User: A tyrosine lies on one strand of my target, DNA polymerase V from Acidobacteriaceae (possibly just one domain), at a site for which I have a 76-residue minibinder.

Target: METPLDLTEFLIENKAATFLMRVEGDSMKDAGIHDGDLLVVDRSAKPVNGSVVVVAVNGEYTVKRLRRGPDCVWLDPANPRYQPLRVSVGEDLHVFGVVKHAIHTMR

Starting binder: SLRRPHTRVVEVFVLVRAGGVTYTLRLPAAALRGEPVRRPRRPIRRLPPEAVAAAERFIRARGLEPDDAEVVSARR

Computed backbone of the complex, before any changes:
């Protein structure tokens, strides 16, 4: 028997590992993440190929799709107007957490 | 820069429980880095003074800096 969903309890059940983050920009629009969205980010989740992640890039926390290569990791936008970023073996990749949900406020 | 930036984090919200009250705190993205803010630190406003230290410990335990944290709601 399933318990009813309590959105607050769902979002904060792993509160030591879950963060709510507002984002700006459109480089992830094809992943359903839009300017002004609120992201639910889980630091306890292991990033895998295809994960949408919050990563530190050039002193900022940005949102990318992680794509594993043979000798590197690609940080892909979800927008053809933007370019992927390659992170080679030996370079530091600092994933803050895995994006689990995007909450878009309709007008 | 006037360049169109990639999608980036601008705010972080955390929930802090103190004295039977749950506070929603809003922090700037700078809190994610754990680096000192170049401007003077600001106290957490609208928390009882006795709860400020607990809120700061809670925020730091999550790997954040409490700088410029603002209470945006409080509920029992």
């Amino acid at each position: 028997m399933e318990t009813p969903l309590d959105l607050t309890e769902f979002l904060i059940e792993n509160k030591a590992a879950t963060f709510l983050m507002r984002v700006e920009g459109d480089s992830m629009k094809d992943a359903g993440i839009h300017d002004g969205d609120l992201l639910v980010v889980d630091r306890s989740a292991k990033p895998v190929n295809g994960s949408v992640v919050v990563v530190a890039v050039n002193g900022e926390y940005t949102v990318k799709r992680l794509r594993r290569g043979p000798d590197c990791v690609w940080l892909d936008p979800a927008n053809p107007r933007y370019q992927p970023l390659r992170v080679s073996v030996g370079e530091d990749l600092h994933v803050f957490g895995v994006v689990k949900h995007a909450i878009h406020t309709m007008r | 820069s006037l360049r169109r930036p990639h999608t980036r984090v601008v705010e972080v919200f955390v929930l802090v429980r103190a004295g039977g009250v749950t506070y929603t705190l809003r922090l700037p993205a700078a809190a994610l880095r754990g680096e000192p803010v170049r401007r003077p630190r600001r106290p957490i406003r609208r928390l009882p003074p006795e709860a400020v230290a607990a809120a700061e410990r809670f925020i730091r335990a999550r790997g954040l800096e409490p700088d410029d944290a603002e209470v945006v709601s409080a509920r029992r």

How do they meet?

Expert: All structures and effects here come from a prediction model, so real binding may differ. That tyrosine, target Tyr61, touches binder Val9 and Leu32. The binder's first strand pairs with the target's Leu20 to Glu24 stretch, while binder Thr7 hydrogen-bonds to the target's Gly25 to Ser27 loop.

User: Does mutating the binder with Thr7Lys and Phe13Glu do anything to binding at all?

Expert: Yes, it is predicted to weaken it greatly. Originally, Thr7 nestles against target Val23, Met28 and Val63, and Phe13 against target Leu20 and Leu38. Charges plausibly suit neither greasy spot, but the variant cannot be placed reliably, so its contacts are unknown.

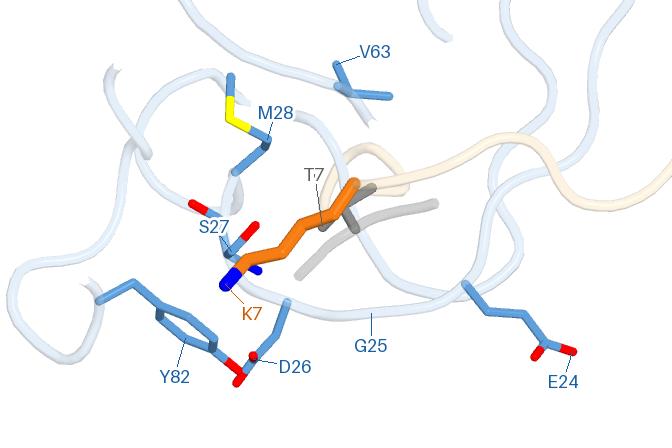
Thr7Lys laid onto the earlier pose, with the old side chain gray, the new one orange and target residues, including Gly25, Ser27 and Val63, blue. These views use one predicted model apiece and draw its polar contacts as dashes; only those that persist from model to model count as bonds in the text.

User: How do Phe13Val and Leu32Tyr change affinity?

Expert: They are predicted to raise it, making this the best design so far. Val13 keeps the backbone bond to target Leu20 and still touches Leu38, while Tyr32 meets target Met21 and Tyr61 but loses Phe96. These contacts don't explain the gain. Both mutations carry forward.

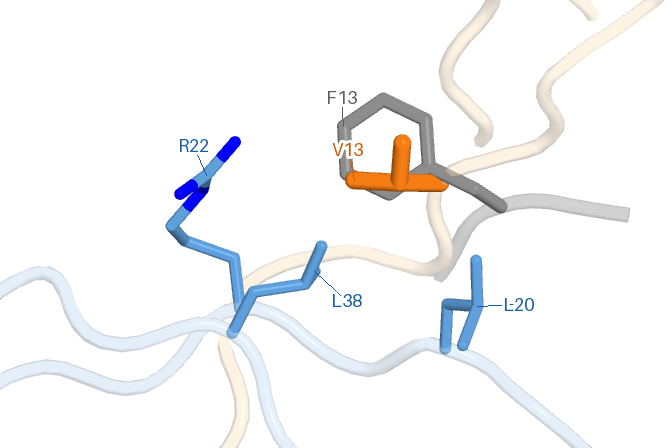
Phe13Val beside target Leu20, Arg22 and Leu38.

User: Would ordering Arg4Lys with Glu11Gln give me a better binder than I have now?

Expert: No, a worse one is expected. Lys4 only grazes target Tyr82, where arginine rests, and Gln11 keeps the backbone bond to target Arg22 but loses the salt bridge. Either loss could contribute.

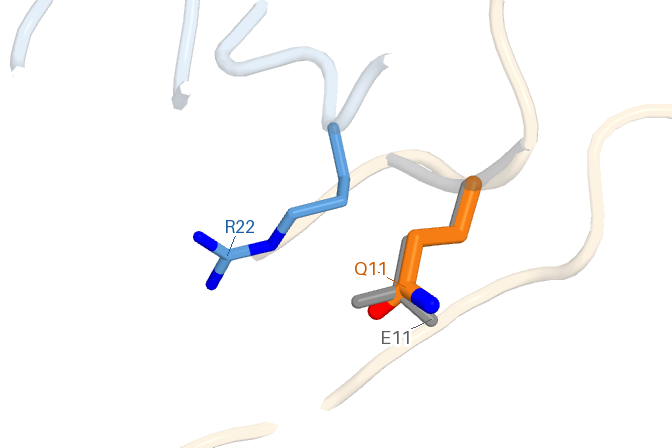
Glu11Gln beside target Arg22.

User: Does the Glu11Gln, Leu15Met variant weaken or strengthen the association?

Expert: It weakens it sharply in the prediction. The salt bridge to target Arg22 goes again, Met15 lacks leucine's contact with target Leu20, and binder Val12 leaves target Met21. Thinner hydrophobic packing may add to the cost.

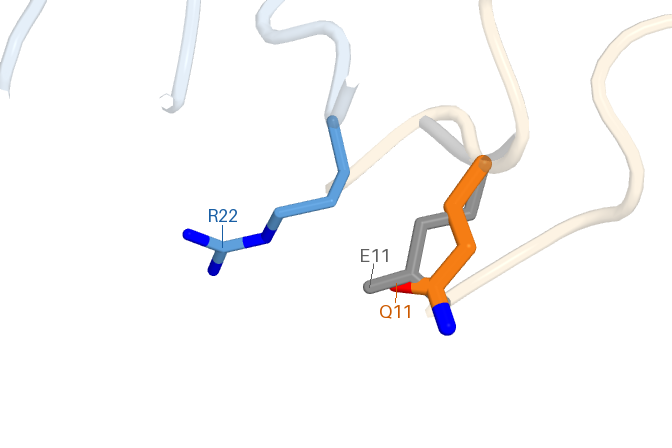
Glu11Gln shown with target Arg22.

User: Do Val9Ile and Leu15Ala affect binding at all?

Expert: Yes, predicted binding is much weaker. Ile9 keeps valine's target partners, Met21, Val54 and Tyr61, but Ala15 seems too short to reach target Leu20. Binder Val12 also loses target Phe19, and binder Tyr32 loses target Met21.

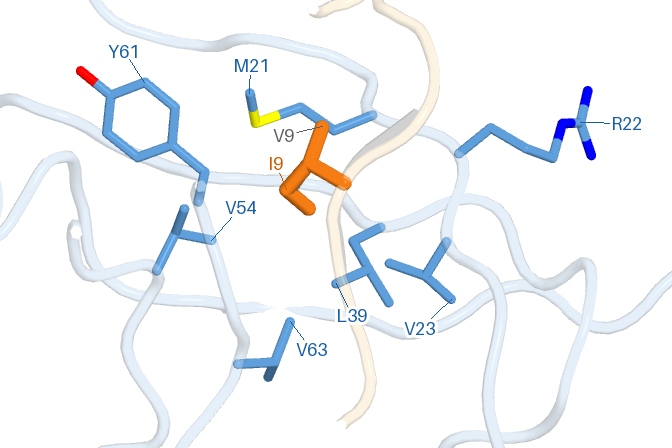
Val9Ile among target Met21, Val54 and Tyr61.

User: What do Pro5Phe and Val12Leu do to affinity?

Expert: Modelled affinity drops a long way. Phe5 gains packing against target Glu24 and Gly25 and a backbone bond to Asp26, but binder Thr7 loses its bonds to target Gly25 and Asp26. Leu12 also gives up target Met21. The new loop contacts may come at the expense of better ones.

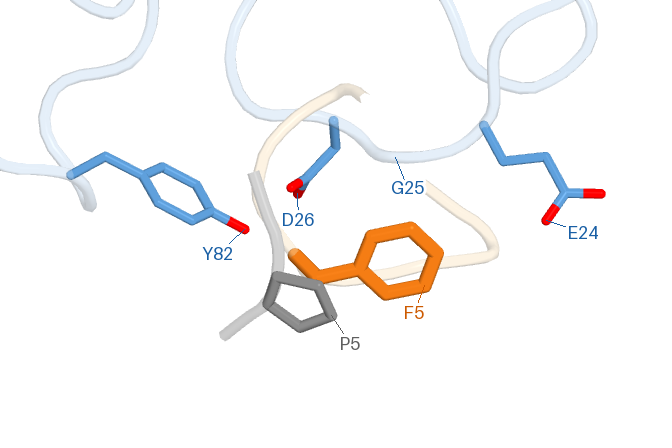
Pro5Phe near target Glu24, Gly25, Asp26 and Tyr82.

User: Would Leu27Phe with Tyr32Leu be a better binder to order?

Expert: Yes, it is predicted to be better, and both mutations join the best design so far. The restored Leu32 reaches target Phe19 and Phe96 as well as Met21 and Tyr61, although binder Val12 withdraws from that patch. Leucine may fit among those rings more easily than tyrosine. Phe27 has no lasting target contact, but could help through the binder's own fold.

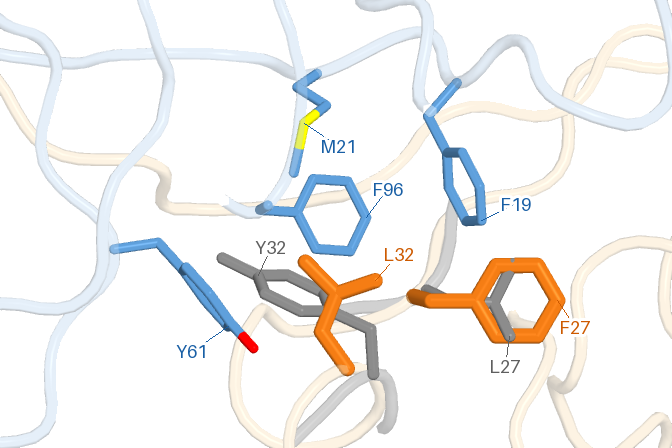
Tyr32Leu and Leu27Phe with target Phe19, Met21, Tyr61 and Phe96.

User: Do Pro5Lys and Thr7Ile weaken or strengthen the association?

Expert: Neither, as modelled, so they are left out. Ile7 loses threonine's side-chain hydrogen bonds to the target loop but adds packing against target Met28, and the Lys5 backbone bonds to target Tyr82. Gains and losses may roughly cancel.

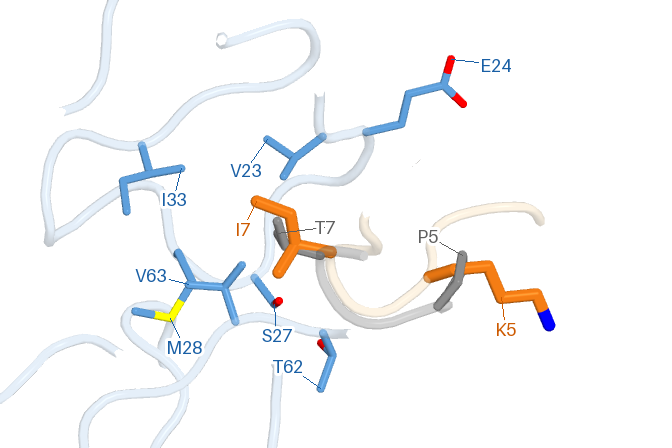
Thr7Ile and Pro5Lys with target Val23, Ser27, Met28 and Val63.

User: Does pairing Val9Ile with Glu11Gln do anything?

Expert: Not really, it is predicted to be neutral and isn't kept. Ile9 holds the same partners, Gln11 loses the salt bridge to target Arg22, and binder Thr7 gains target Met28. That bridge therefore looks dispensable in this setting.

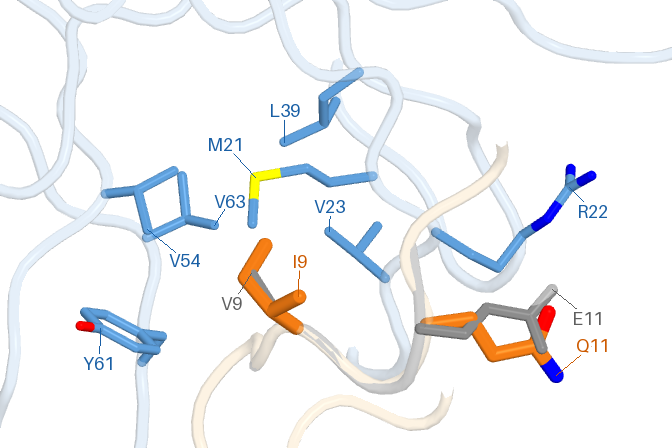
Val9Ile and Glu11Gln with target Met21, Arg22, Val54 and Tyr61.

User: How does affinity respond to Val12Trp and Arg62Tyr?

Expert: It is expected to fall steeply. Trp12 gains contact with target Phe19 and Leu20, and Tyr62 hydrogen-bonds to the target backbone at Ala16 in place of Thr18. Meanwhile binder Leu32 loses target Phe96. Perhaps the large rings crowd this patch despite adding contacts.

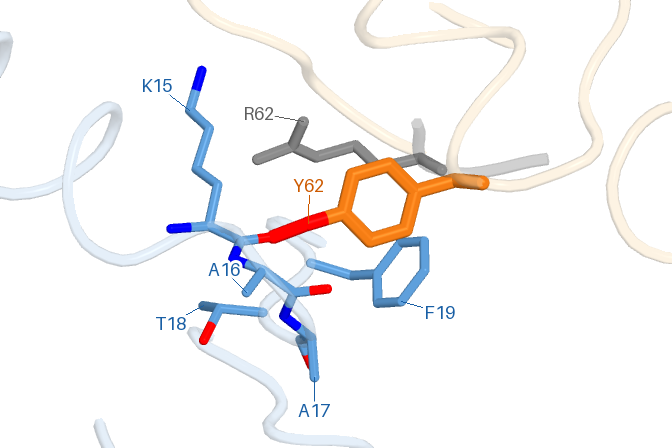
Arg62Tyr beside target Lys15, Ala16, Thr18 and Phe19.

User: Would I get a better binder by ordering Arg4Gln with Leu32Glu?

Expert: No, the prediction is a worse binder. Glu32 abandons leucine's hydrophobic patch and merely brushes target Gly59, probably because burying a carboxylate there is costly. Gln4 also loosens the contact with target Tyr82, so the blame may be shared.

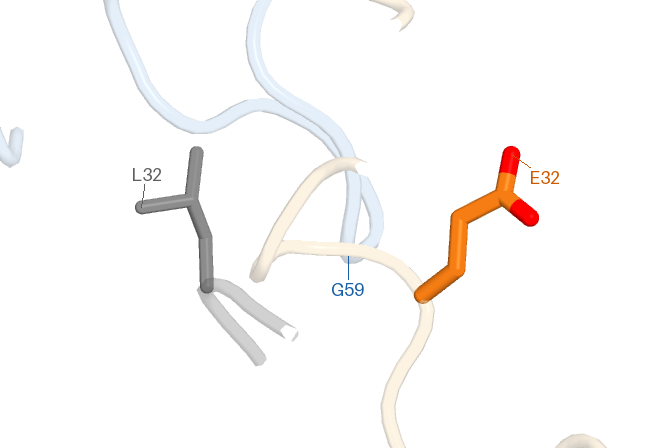
Leu32Glu near target Gly59, with the old binder laid onto the new pose.

User: Is the association weaker or stronger with Glu11Pro and Arg46Glu?

Expert: It is predicted to be far weaker, with no dependable bound arrangement. Glu11 pairs its backbone with target Arg22, whereas proline lacks an amide hydrogen and distorts strands. That is the likelier cause, since Arg46 has no stable target contact, though its charge reversal could matter too.

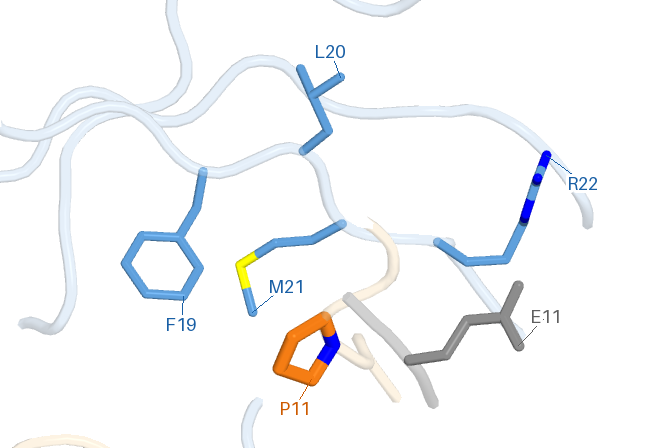
Glu11Pro with target Phe19, Leu20, Met21 and Arg22.

User: Do Arg4Lys and Leu15Met make any difference together?

Expert: Not really, computed binding is about the same, and neither is kept. Lys4 trades contact with target Tyr82 for a salt bridge to Asp26 and escapes the like charge of target Arg81. That may offset Met15 letting go of target Leu20.

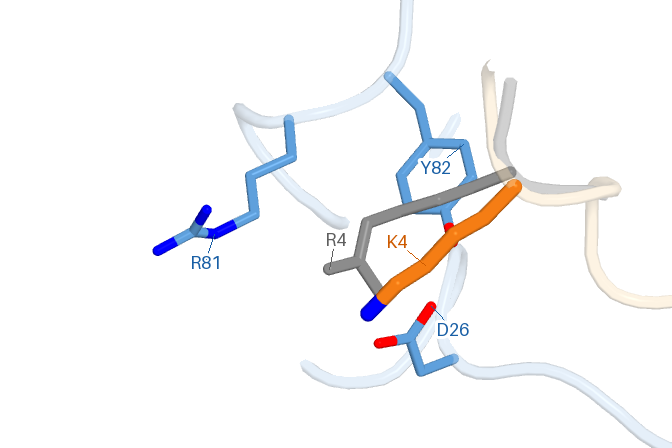
Arg4Lys near target Asp26, Arg81 and Tyr82.

User: How do Arg8Phe and Val9Leu change affinity?

Expert: They lower it in the prediction. Backbone pairing survives, but Phe8 cannot form arginine's salt bridge to target Glu24, and Leu9 loses target Val54. Binder Thr7 also loosens its hold on the target loop. Both charge and shape may be involved.

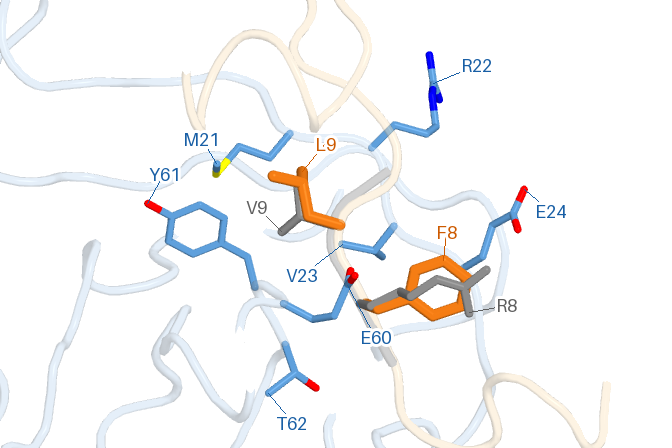
Arg8Phe and Val9Leu with target Met21, Glu24 and Tyr61.

User: Would ordering Leu32Tyr with Arg62Asn improve on what I have?

Expert: No, a much worse binder is expected. Of leucine's target partners, Tyr32 retains only Tyr61. Asn62 gives up bonds to the target backbone at Lys15 and Thr18 and meets target Arg43 instead. Tyr32 also appears in an earlier improvement, so it may not be solely responsible.

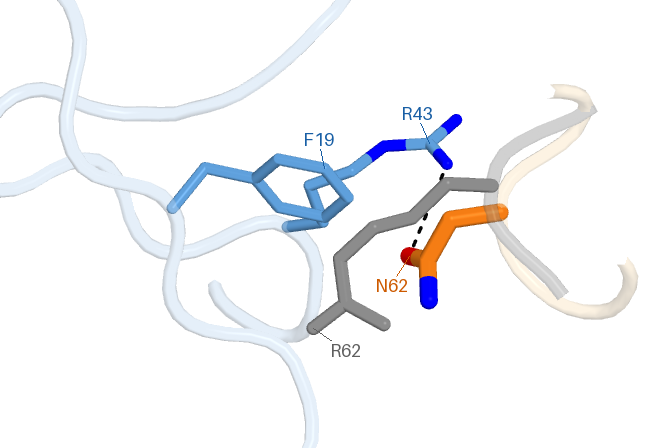
Arg62Asn with target Phe19 and Arg43, the old binder laid onto the new pose.

User: Does the Val10Ile, Leu15Phe variant weaken or strengthen the association?

Expert: It is predicted to do neither, so the best design so far stands. Ile10 still lies against target Arg22 and Glu24, though no longer Val23, and Phe15 preserves the contact with target Leu20. These larger hydrophobic side chains seem to do much the same job.

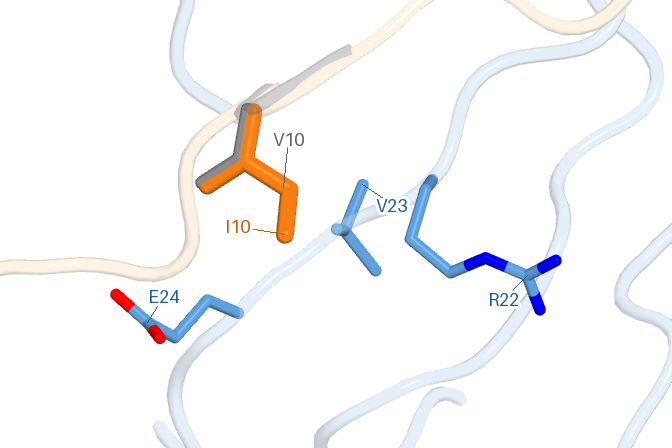
Val10Ile beside target Arg22, Val23 and Glu24.

User: Do Leu32Arg and Ala61Leu have any effect on binding?

Expert: Yes, they weaken modelled binding. Arg32 loses all of leucine's packing, and Leu61 lacks even alanine's faint touch on target Ala16. Taken with the glutamate variant, this suggests that the patch around target Tyr61 suits neither charge.

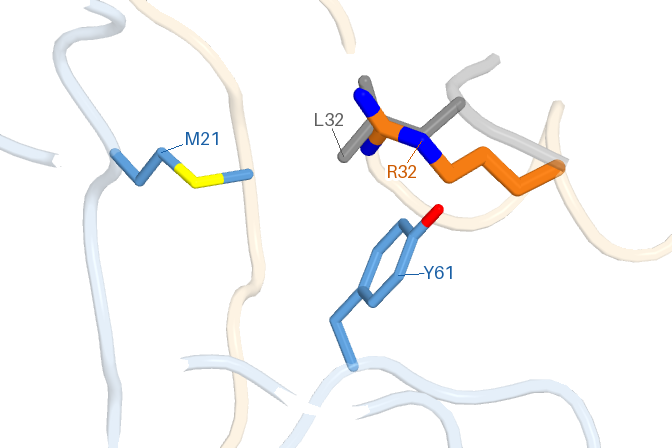
Leu32Arg near target Met21 and Tyr61, with the old binder laid onto the new pose.

User: What happens to affinity with Leu15Ile and Glu65Asn?

Expert: It is predicted to rise, and both enter the best design so far. Ile15 keeps target Leu20, adds Ile12 and pairs its backbone with Glu13. Binder Arg17 and Phe58 also engage target Glu13, and binder Arg62 bonds to target Asn14. Isoleucine favors strands, which may help extend the pairing. Position 65 has no persistent target contact before or after, but an indirect contribution remains possible.

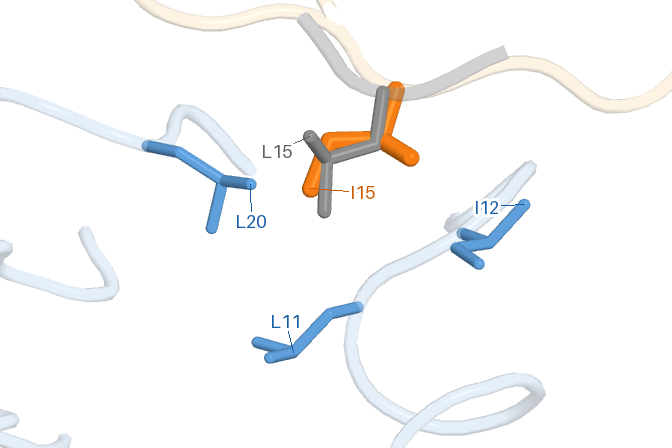
Leu15Ile beside target Leu11, Ile12 and Leu20.

User: Do Thr7Ile and Arg8Phe weaken or strengthen the association?

Expert: They are expected to weaken it greatly. Ile7 loses threonine's side-chain bonds to the target loop, Phe8 loses the salt bridge to target Glu24, and binder His6 lets go of target Ser27 and Lys64. Ile7 is tolerated in the earlier variant that retains Arg8, so removing these neighboring polar contacts together may be the problem.

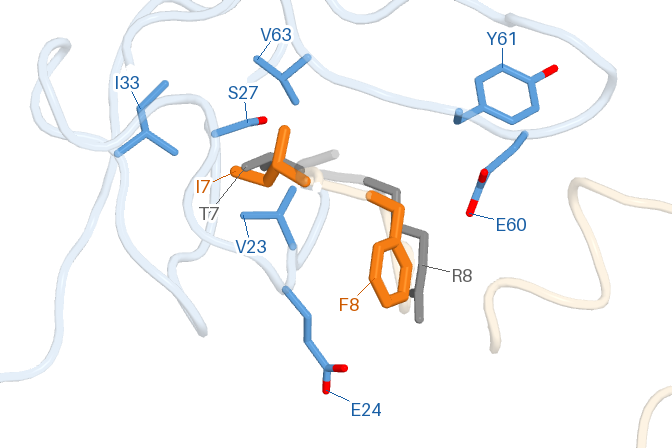
Thr7Ile and Arg8Phe with target Val23, Glu24, Ser27 and Val63.

User: Which design comes out best overall?

Expert: The one carrying Phe13Val, Leu15Ile, Leu27Phe and Glu65Asn. It is predicted to bind far better than the start, with a confidently modelled interface.

Final binder: SLRRPHTRVVEVVVIVRAGGVTYTLRFPAAALRGEPVRRPRRPIRRLPPEAVAAAERFIRARGLNPDDAEVVSARR

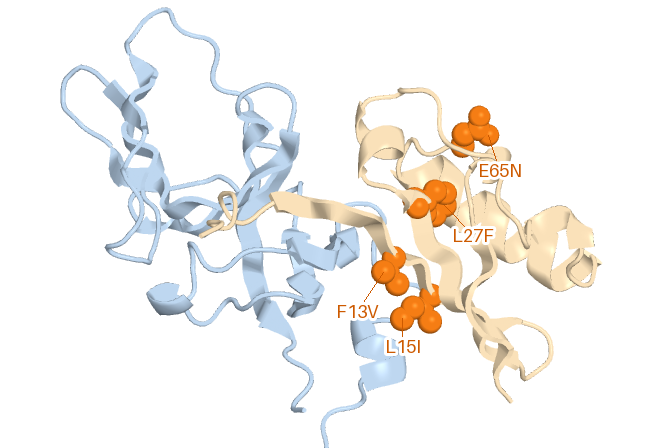
The whole final complex, with the target pale blue, the binder pale orange and side chains that differ from the start as orange spheres.

User: So what does this target want from a binder?

Expert: The predictions favor an unbroken binder strand paired with target Leu20 to Glu24 and continuing to target Glu13. Along it, they favor branched hydrophobic side chains: valines at 9, 10 and 13, and isoleucine at 15 against target Ile12 and Leu20. Binder position 32 is best served by leucine, facing target Phe19, Tyr61 and Phe96.

Around that core, they favor threonine at binder position 7 for the target loop, arginine at 8 for target Glu24, and arginine at 62 for the target backbone near Lys15. The charge on binder Glu11 appears less essential.

Variants with a charge at binder positions 7, 13 or 32, proline in the pairing strand, a larger residue at 12 or alanine at 15 all fare worse in the predictions. Because the mutations come in pairs, each is an inference about what to avoid, and its effect may depend on the rest of the binder.